# Antibody replacements against a nucleotidyltransferase domain protein

The target is the polymerase beta nucleotidyltransferase domain-containing protein from Lentisphaerae bacterium RIFOXYB12_FULL_65_16.

Target sequence: MAVSETAIAKSVEILRRCGATRVVLFGSARTDPRQARDLDLACAGLSPRAFLQTVGQLLDEVEVKVDLIDLSAPTPFSRFIEETGTVIYEQRNAPPRN

Starting antibody Fv, numbered sequentially along each chain: VH: EVQLQQSGPELVKPGASVKVSCKASGYTFTDYIMYWVKQNHGESLEWIAYILPLRGNTFYNQKFQGKATVTLDKSSSTAFMHLNSLTSEDSAVYYCARFNKYFDFWGQGTLVTVSA VL: QAVVTQESALTTSPGETVTLTCRSSTGAALGLRLANWVQEKPDHLFSGLIGVNSRRVPGVPARFSGSLTGDKAVLTITGAQTEDEAIYFCALNEDPQWVFGGGTKLTVL

Predicted starting complex, target first:
């Protein structure tokens, strides 16, 4: 069973709508798309509250299991995802603040 | 079948060094972070270091800076941890564990005993 | 430094539901801590049960479930079995690193 391109596109649209500035695909949907059963995504640009709300929307609206990981802090897992994942959406950069 | 096979127990004198190995099999080695974890006296767990296996970048708990050095060999799917200048406080069981979403598989542990 | 607190010991009986808890001293939103649960059986046999707060490791029995309740991560064993007697550690991702709890010794009598 494969994660569909439709499920990926819908997930990205939800994330973009919720304010994510970057979305990264990782896990089995990236490395073995013919076999992937779960959709592993990571995102940047969401507040903690918005992130948790987005998790809820993904659960409600996307027909596959989505694991969403926050890239806001450079944790071991976020570093791993940044190294091995594929960016599938990125908002154009605004000028840096300060 | 996923396995993390660690090297056998070490009994050493203060000031010595040991090198612990962790041989991974049954999965794509570069799909997982490799952690090293210390268990003191069979109770508390504390992370020592981790390796991002694709490029070999290593990261250390500040508490173990200078004590532990971790490396990996992708061709043999083996991670290594070198502990130097051992004291009795280093006597513990040391584990490798892989991580991607969960710490799902752990090595069997390597007992290091530092005895005067 | 963040401290992750677990019950030191719990006793249950076969067939009963038992809950183990895991709290962070920082009180930060647990949804972002990616709670992990691992089981230690004799002798030093560690295996993962739960990650990403609630995702069961493939092959782990369905009686194990993870959730977040208030300020706690919770491991629930629904219908405990004698082989569930073990030490259970939680780990919370406490920026910048994982912090393990002290472990809960579960006795099944």

All structures and outcomes here are computed predictions rather than measurements.

## Heavy Ile33Val, heavy Asn100Arg, light Arg55Asn

With these three replacements, predicted binding goes down sharply from the starting design, which remains the current lead.

Originally, heavy Ile33 and Asn100 rest against target Phe80, and light Arg55 forms a salt bridge with target Asp67. The mutant cannot be placed reliably on the target, so its contacts are unknown and no single replacement can be blamed.

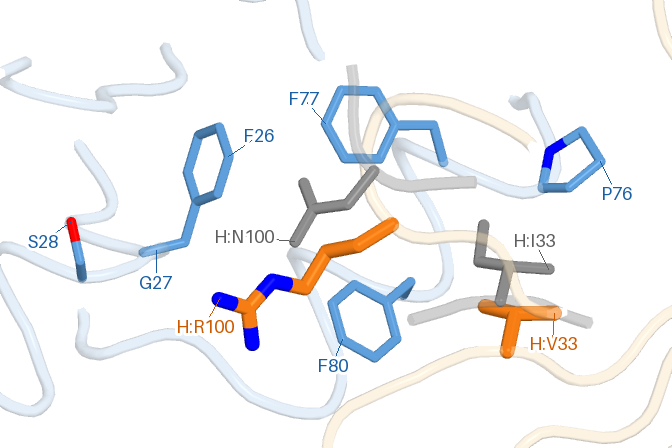
Heavy Asn100Arg and Ile33Val near target Phe26, Phe77 and Phe80, with old side chains gray, new ones orange and target residues blue. Dashes in these pictures mark polar contacts in a single prediction; some don't hold up in repeat predictions, and the text doesn't count them.

## Heavy Asn100Phe, light Asp95Ser

With this pair introduced, predicted affinity rises, and the mutant becomes the current lead.

Where heavy Asn100 meets only target Phe80, Phe100 also reaches Phe26, Gly27 and Phe77. Heavy Ile33 gains target Phe77 too, while light position 95 stays peripheral. Burying a ring among the target's phenylalanines is the likelier explanation, although the replacements are not tested separately.

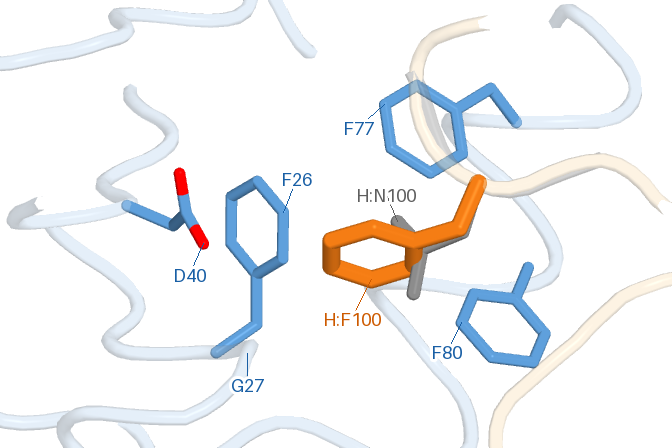
Heavy Asn100Phe among target Phe26, Gly27, Phe77 and Phe80.

## Heavy Tyr35Ala, light Leu32Trp

This mutant, set against the current lead, is predicted to be a far weaker binder.

Heavy Tyr35 lies against target Pro76, a contact the short alanine cannot maintain. Light Trp32, despite its size, keeps target Pro48 but loses leucine's contact with Phe51. Heavy Phe59 picks up target Pro76, apparently without making up for the lost packing.

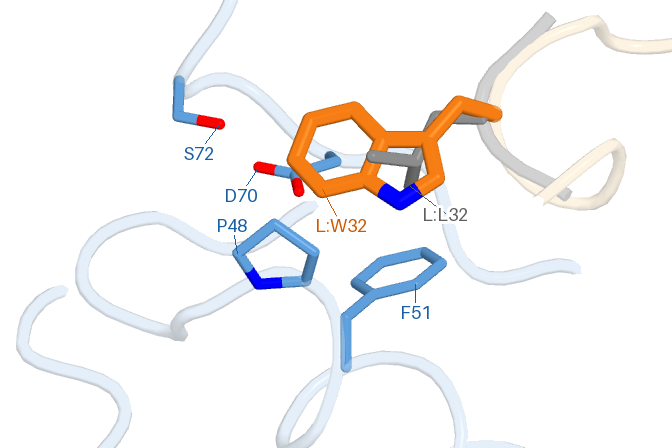
Light Leu32Trp beside target Pro48 and Phe51.

## Heavy Tyr50Leu, heavy Arg55Val, light Gly31Thr

Put simply, these replacements are expected to make the antibody stick less tightly.

Heavy Leu50 still touches target Pro76 but lacks tyrosine's hydrogen bond to Arg79. Heavy Val55 touches target Glu83 without arginine's salt bridge. These polar losses may outweigh the gains, which include light Thr31 against target Leu52 and a salt bridge from heavy Lys101 to target Asp38.

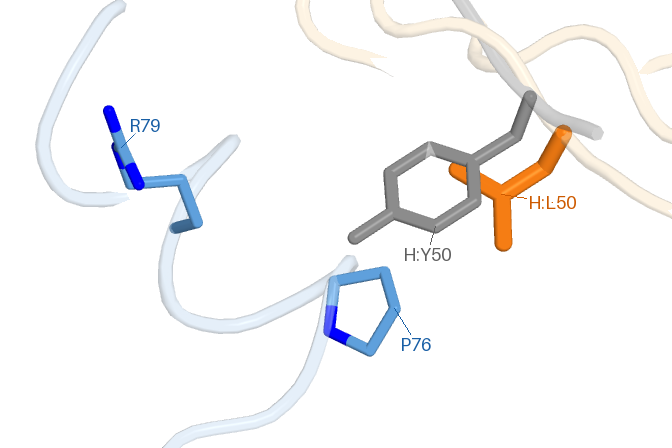
Heavy Tyr50Leu with target Pro76 and Arg79.

## Heavy Tyr50Phe, heavy Pro53Phe, heavy Phe100Val

For this trio, predicted binding goes down steeply.

In the current lead, heavy Tyr50 hydrogen-bonds to target Arg79, heavy Pro53 grazes target Phe80, and heavy Phe100 sits in the aromatic cluster. Removing a hydroxyl, a rigid proline and a buried ring could each be costly, but no trustworthy model of the complex emerges to distinguish them.

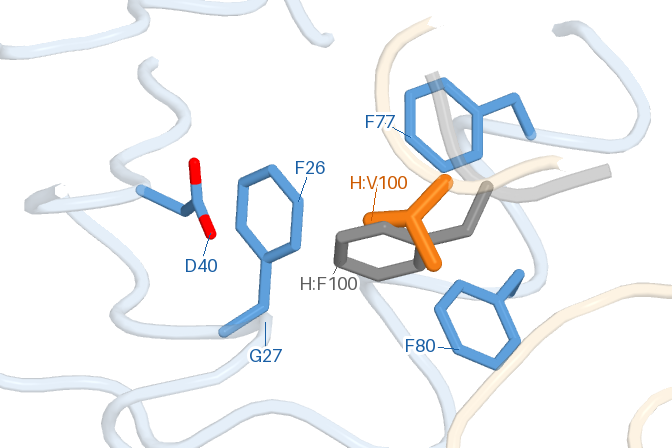
Heavy Phe100Val near target Phe26, Gly27, Phe77 and Phe80.

## Heavy Arg55Tyr, light Leu34Ile

Once these two replacements are made, computed affinity falls.

Heavy Tyr55 stays against target Glu83 but, being neutral, cannot keep arginine's salt bridge. Light Ile34 loses leucine's faint contact with target Ile69, and light Leu32 leaves target Pro48. Both neutral residues tried at heavy 55 accompany declines, suggesting that positive charge helps here.

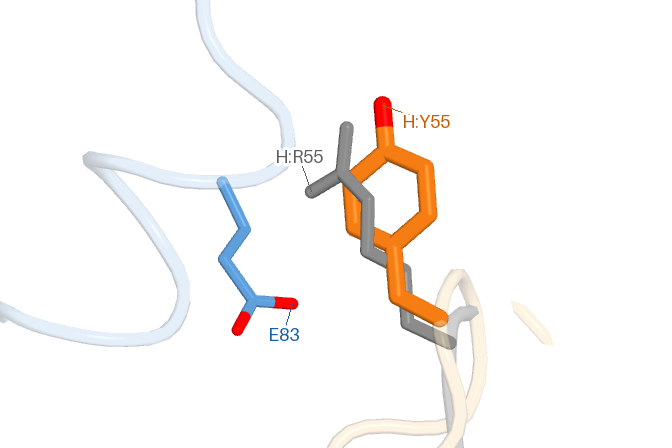
Heavy Arg55Tyr beside target Glu83.

## Heavy Asn57Arg, light Val57Ala

Compared with the current lead, this mutant is a stronger predicted binder, and both replacements carry forward.

Heavy Asn57 only brushes target Glu83, whereas Arg57 forms a salt bridge with it. That attraction seems to outweigh repulsion from nearby target Arg79. Light position 57 makes no lasting target contact with either side chain, so the contacts suggest no role for it.

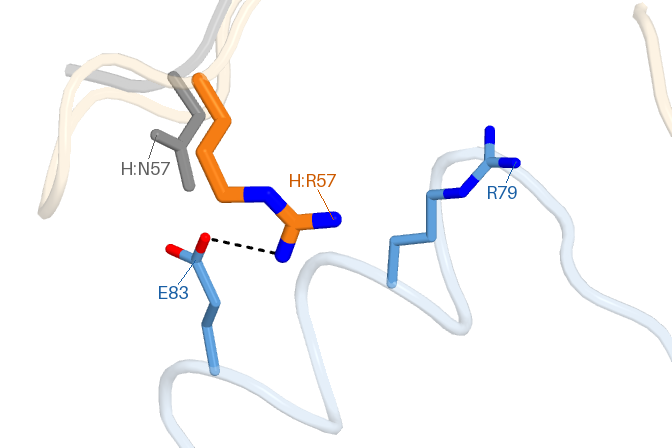
Heavy Asn57Arg with target Arg79 and Glu83.

## Heavy Tyr32Thr, heavy Tyr50Phe, heavy Phe100Val

In short, this combination makes the modelled antibody stick far less tightly.

Heavy Val100 retains target Phe77 and Phe80 but no longer reaches Phe26 or Gly27. Heavy Phe50 keeps target Pro76 while losing the hydrogen bond to Arg79. Heavy position 32 remains marginal, so the missing ring and hydroxyl are the likelier causes.

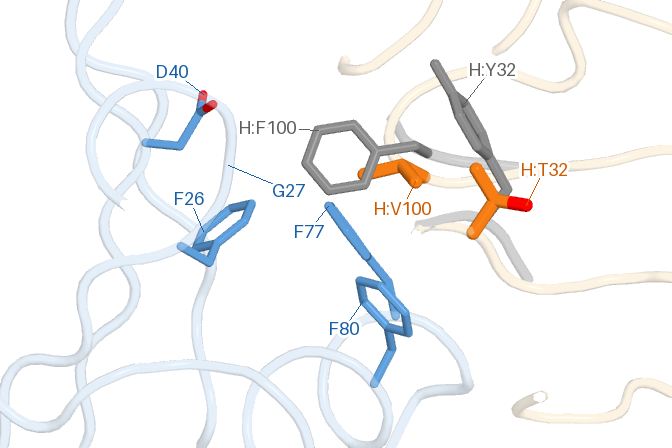
Heavy Phe100Val and Tyr32Thr near target Phe26, Phe77 and Phe80.

## Heavy Tyr35Met, light Gly31Leu, light Ser95His

Here predicted binding goes down by a wide margin.

Light Leu31 gains packing against target Phe51 and Leu52, and light His95 against target Thr75. However, heavy Met35 loses tyrosine's contact with target Pro76, as does heavy Ile33. The bonds from heavy Tyr50 and Arg57 to target Arg79 and Glu83, respectively, also vanish. Heavy Tyr35 may matter for shape, since neither alanine nor flexible methionine preserves its contact.

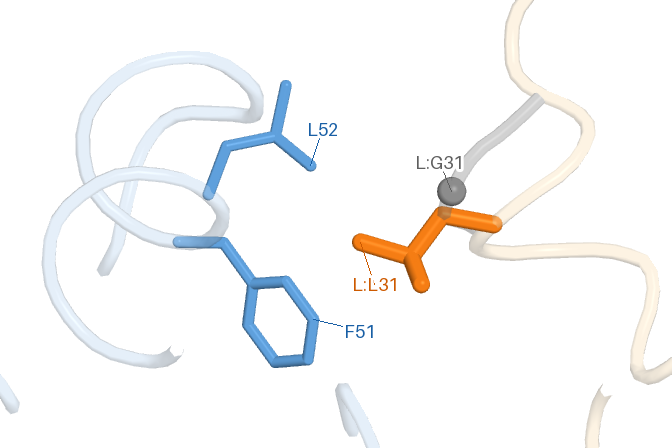
Light Gly31Leu beside target Phe51 and Leu52.

## Light Gly31Ile, light Asn93Gln, light Trp98Glu

With these replacements in place, predicted affinity rises, and all three join the current lead.

Light Ile31 covers target Phe51, Leu52 and Val55, a nonpolar helix surface that glycine hardly reaches. Light Gln93, one methylene longer than asparagine, keeps target Thr75, adds Pro76, and hydrogen-bonds to Thr75 and the Phe77 backbone. Light position 98 only skims target Pro76 before and after.

Elsewhere, light Leu32 and Leu34 gain target Asp70 and Ile69, respectively, and light Ser95 hydrogen-bonds to the target Pro74 backbone. Packing and hydrogen bonding plausibly share the credit.

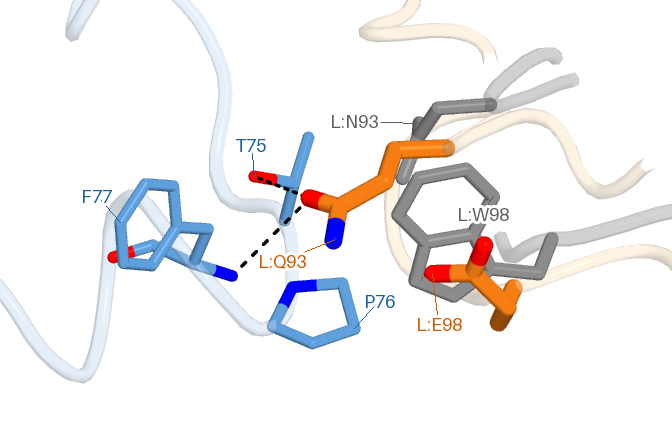
Light Asn93Gln and Trp98Glu near target Thr75, Pro76 and Phe77.

## Heavy Arg57Tyr, heavy Phe99Glu

Set against the current lead, this mutant is a weaker predicted binder.

Heavy Tyr57 gives up the salt bridge with target Glu83. Heavy Glu99 scarcely reaches target Phe77, where phenylalanine packs, and brings charge to a nonpolar spot. Either could hurt, and heavy Tyr35 also loses target Pro76.

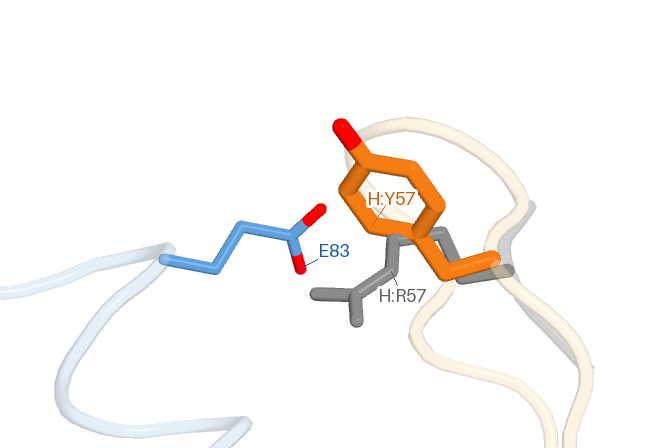
Heavy Arg57Tyr beside target Glu83.

## Heavy Asp31Asn, light Leu32Ile

Put simply, this pair is expected to leave the antibody sticking about as before, and the current lead is kept.

Heavy position 31 just grazes target Phe80, charged or not. Light Ile32 keeps target Phe51 and Asp70 but loses Pro48, and light Leu34 loses target Phe77. Those two contacts appear dispensable in this setting.

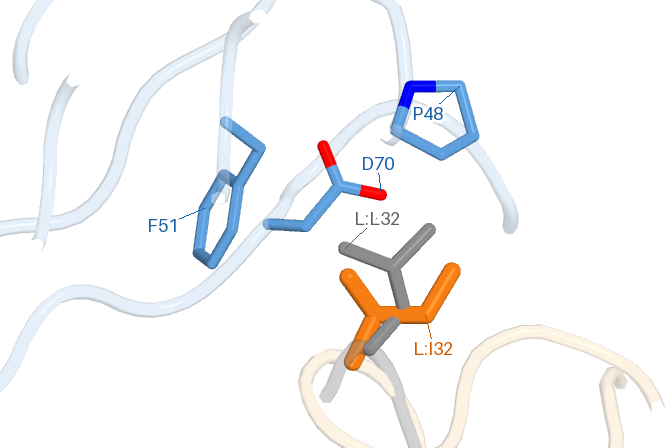
Light Leu32Ile with target Pro48, Phe51 and Asp70.

## Heavy Tyr50Phe, heavy Phe99Ile

For these two replacements, computed binding goes down.

Heavy Phe50 again holds target Pro76 without bonding to Arg79. Heavy Ile99 loses phenylalanine's contact with target Phe77, as does heavy Lys101. Hydrophobicity alone seems insufficient at heavy 99, though the missing hydroxyl could also account for the decline.

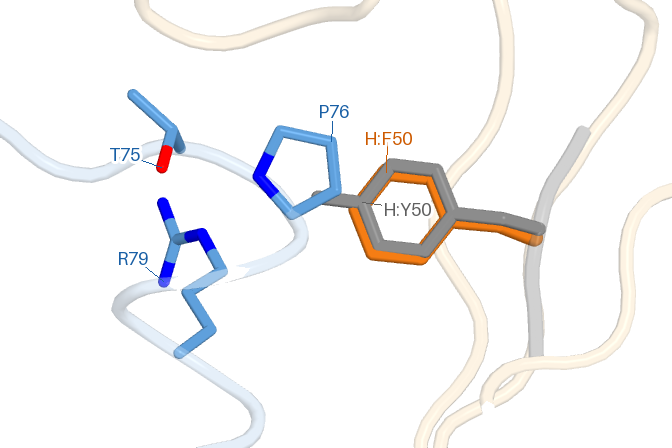
Heavy Tyr50Phe near target Thr75, Pro76 and Arg79.

## Heavy Phe99Leu, light Ser95Arg

With both introduced, predicted affinity falls.

Heavy Leu99 also fails to hold target Phe77, and heavy Ile33 loses that contact too. Light Arg95 leans on target Pro74 instead of hydrogen-bonding to its backbone as serine does. The lost ring packing and the lost bond may both contribute.

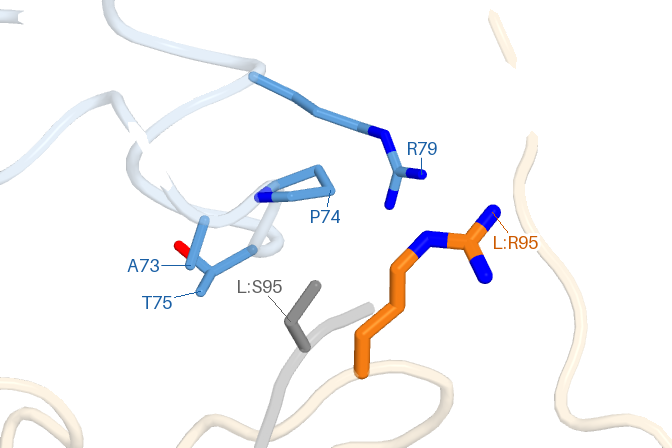
Light Ser95Arg near target Ala73, Pro74 and Thr75.

## Heavy Leu52Val, heavy Phe59Asn

This mutant is predicted to be a much weaker binder than the current lead.

Heavy Leu52 spans target Arg79, Phe80 and Glu83, while the shorter valine reaches only Phe80. Heavy Asn59 trades phenylalanine's packing against target Arg79 for a hydrogen bond, and heavy Tyr50 loses its own bond to that arginine. The new bond apparently cannot repay these losses.

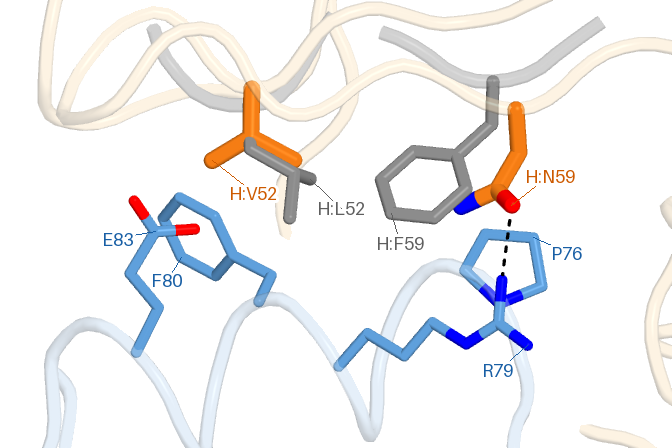
Heavy Leu52Val and Phe59Asn with target Arg79, Phe80 and Glu83.

## The final design and what the target wants

The best design carries heavy Asn57Arg and Asn100Phe with light Gly31Ile, Val57Ala, Asn93Gln, Asp95Ser and Trp98Glu. Its interface is confidently modelled, and its predicted binding is far better than at the start.

Final sequence: VH: EVQLQQSGPELVKPGASVKVSCKASGYTFTDYIMYWVKQNHGESLEWIAYILPLRGRTFYNQKFQGKATVTLDKSSSTAFMHLNSLTSEDSAVYYCARFFKYFDFWGQGTLVTVSA VL: QAVVTQESALTTSPGETVTLTCRSSTGAALILRLANWVQEKPDHLFSGLIGVNSRRAPGVPARFSGSLTGDKAVLTITGAQTEDEAIYFCALQESPQEVFGGGTKLTVL

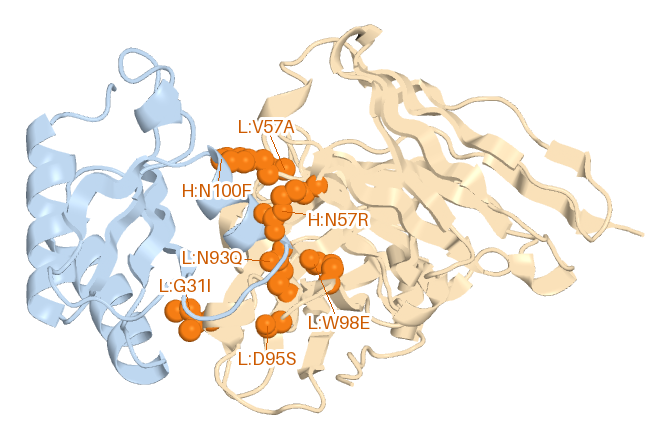
The final complex, with the target pale blue, the antibody pale orange and the replaced side chains as orange spheres.

Because every mutant combines replacements, preferences at single positions are inferences. The predictions favor an aromatic core: phenylalanines at heavy 99 and 100 against the target's Phe26, Phe77 and Phe80 cluster, and tyrosines at heavy 35 and 50 against target Pro76, with the Tyr50 hydroxyl bonding to target Arg79. They also favor nonpolar bulk along the target's helices, from heavy Ile33, Leu52 and Phe59 around target Arg79 and Phe80, and from light Ile31 and an aliphatic light 32 at target Phe51.

Around this core, the favored design pairs arginines at heavy 55 and 57 with target Glu83, and uses light Gln93 and Ser95 to hydrogen-bond along target Pro74 to Phe77. It retains salt bridges from heavy Lys101 to target Asp40 and Asp67, and from light Arg55 to target Asp67.

The predictions argue against shrinking the core side chains, swapping their rings for aliphatic or charged groups, removing the heavy Tyr50 hydroxyl, or neutralizing the arginines facing target Glu83.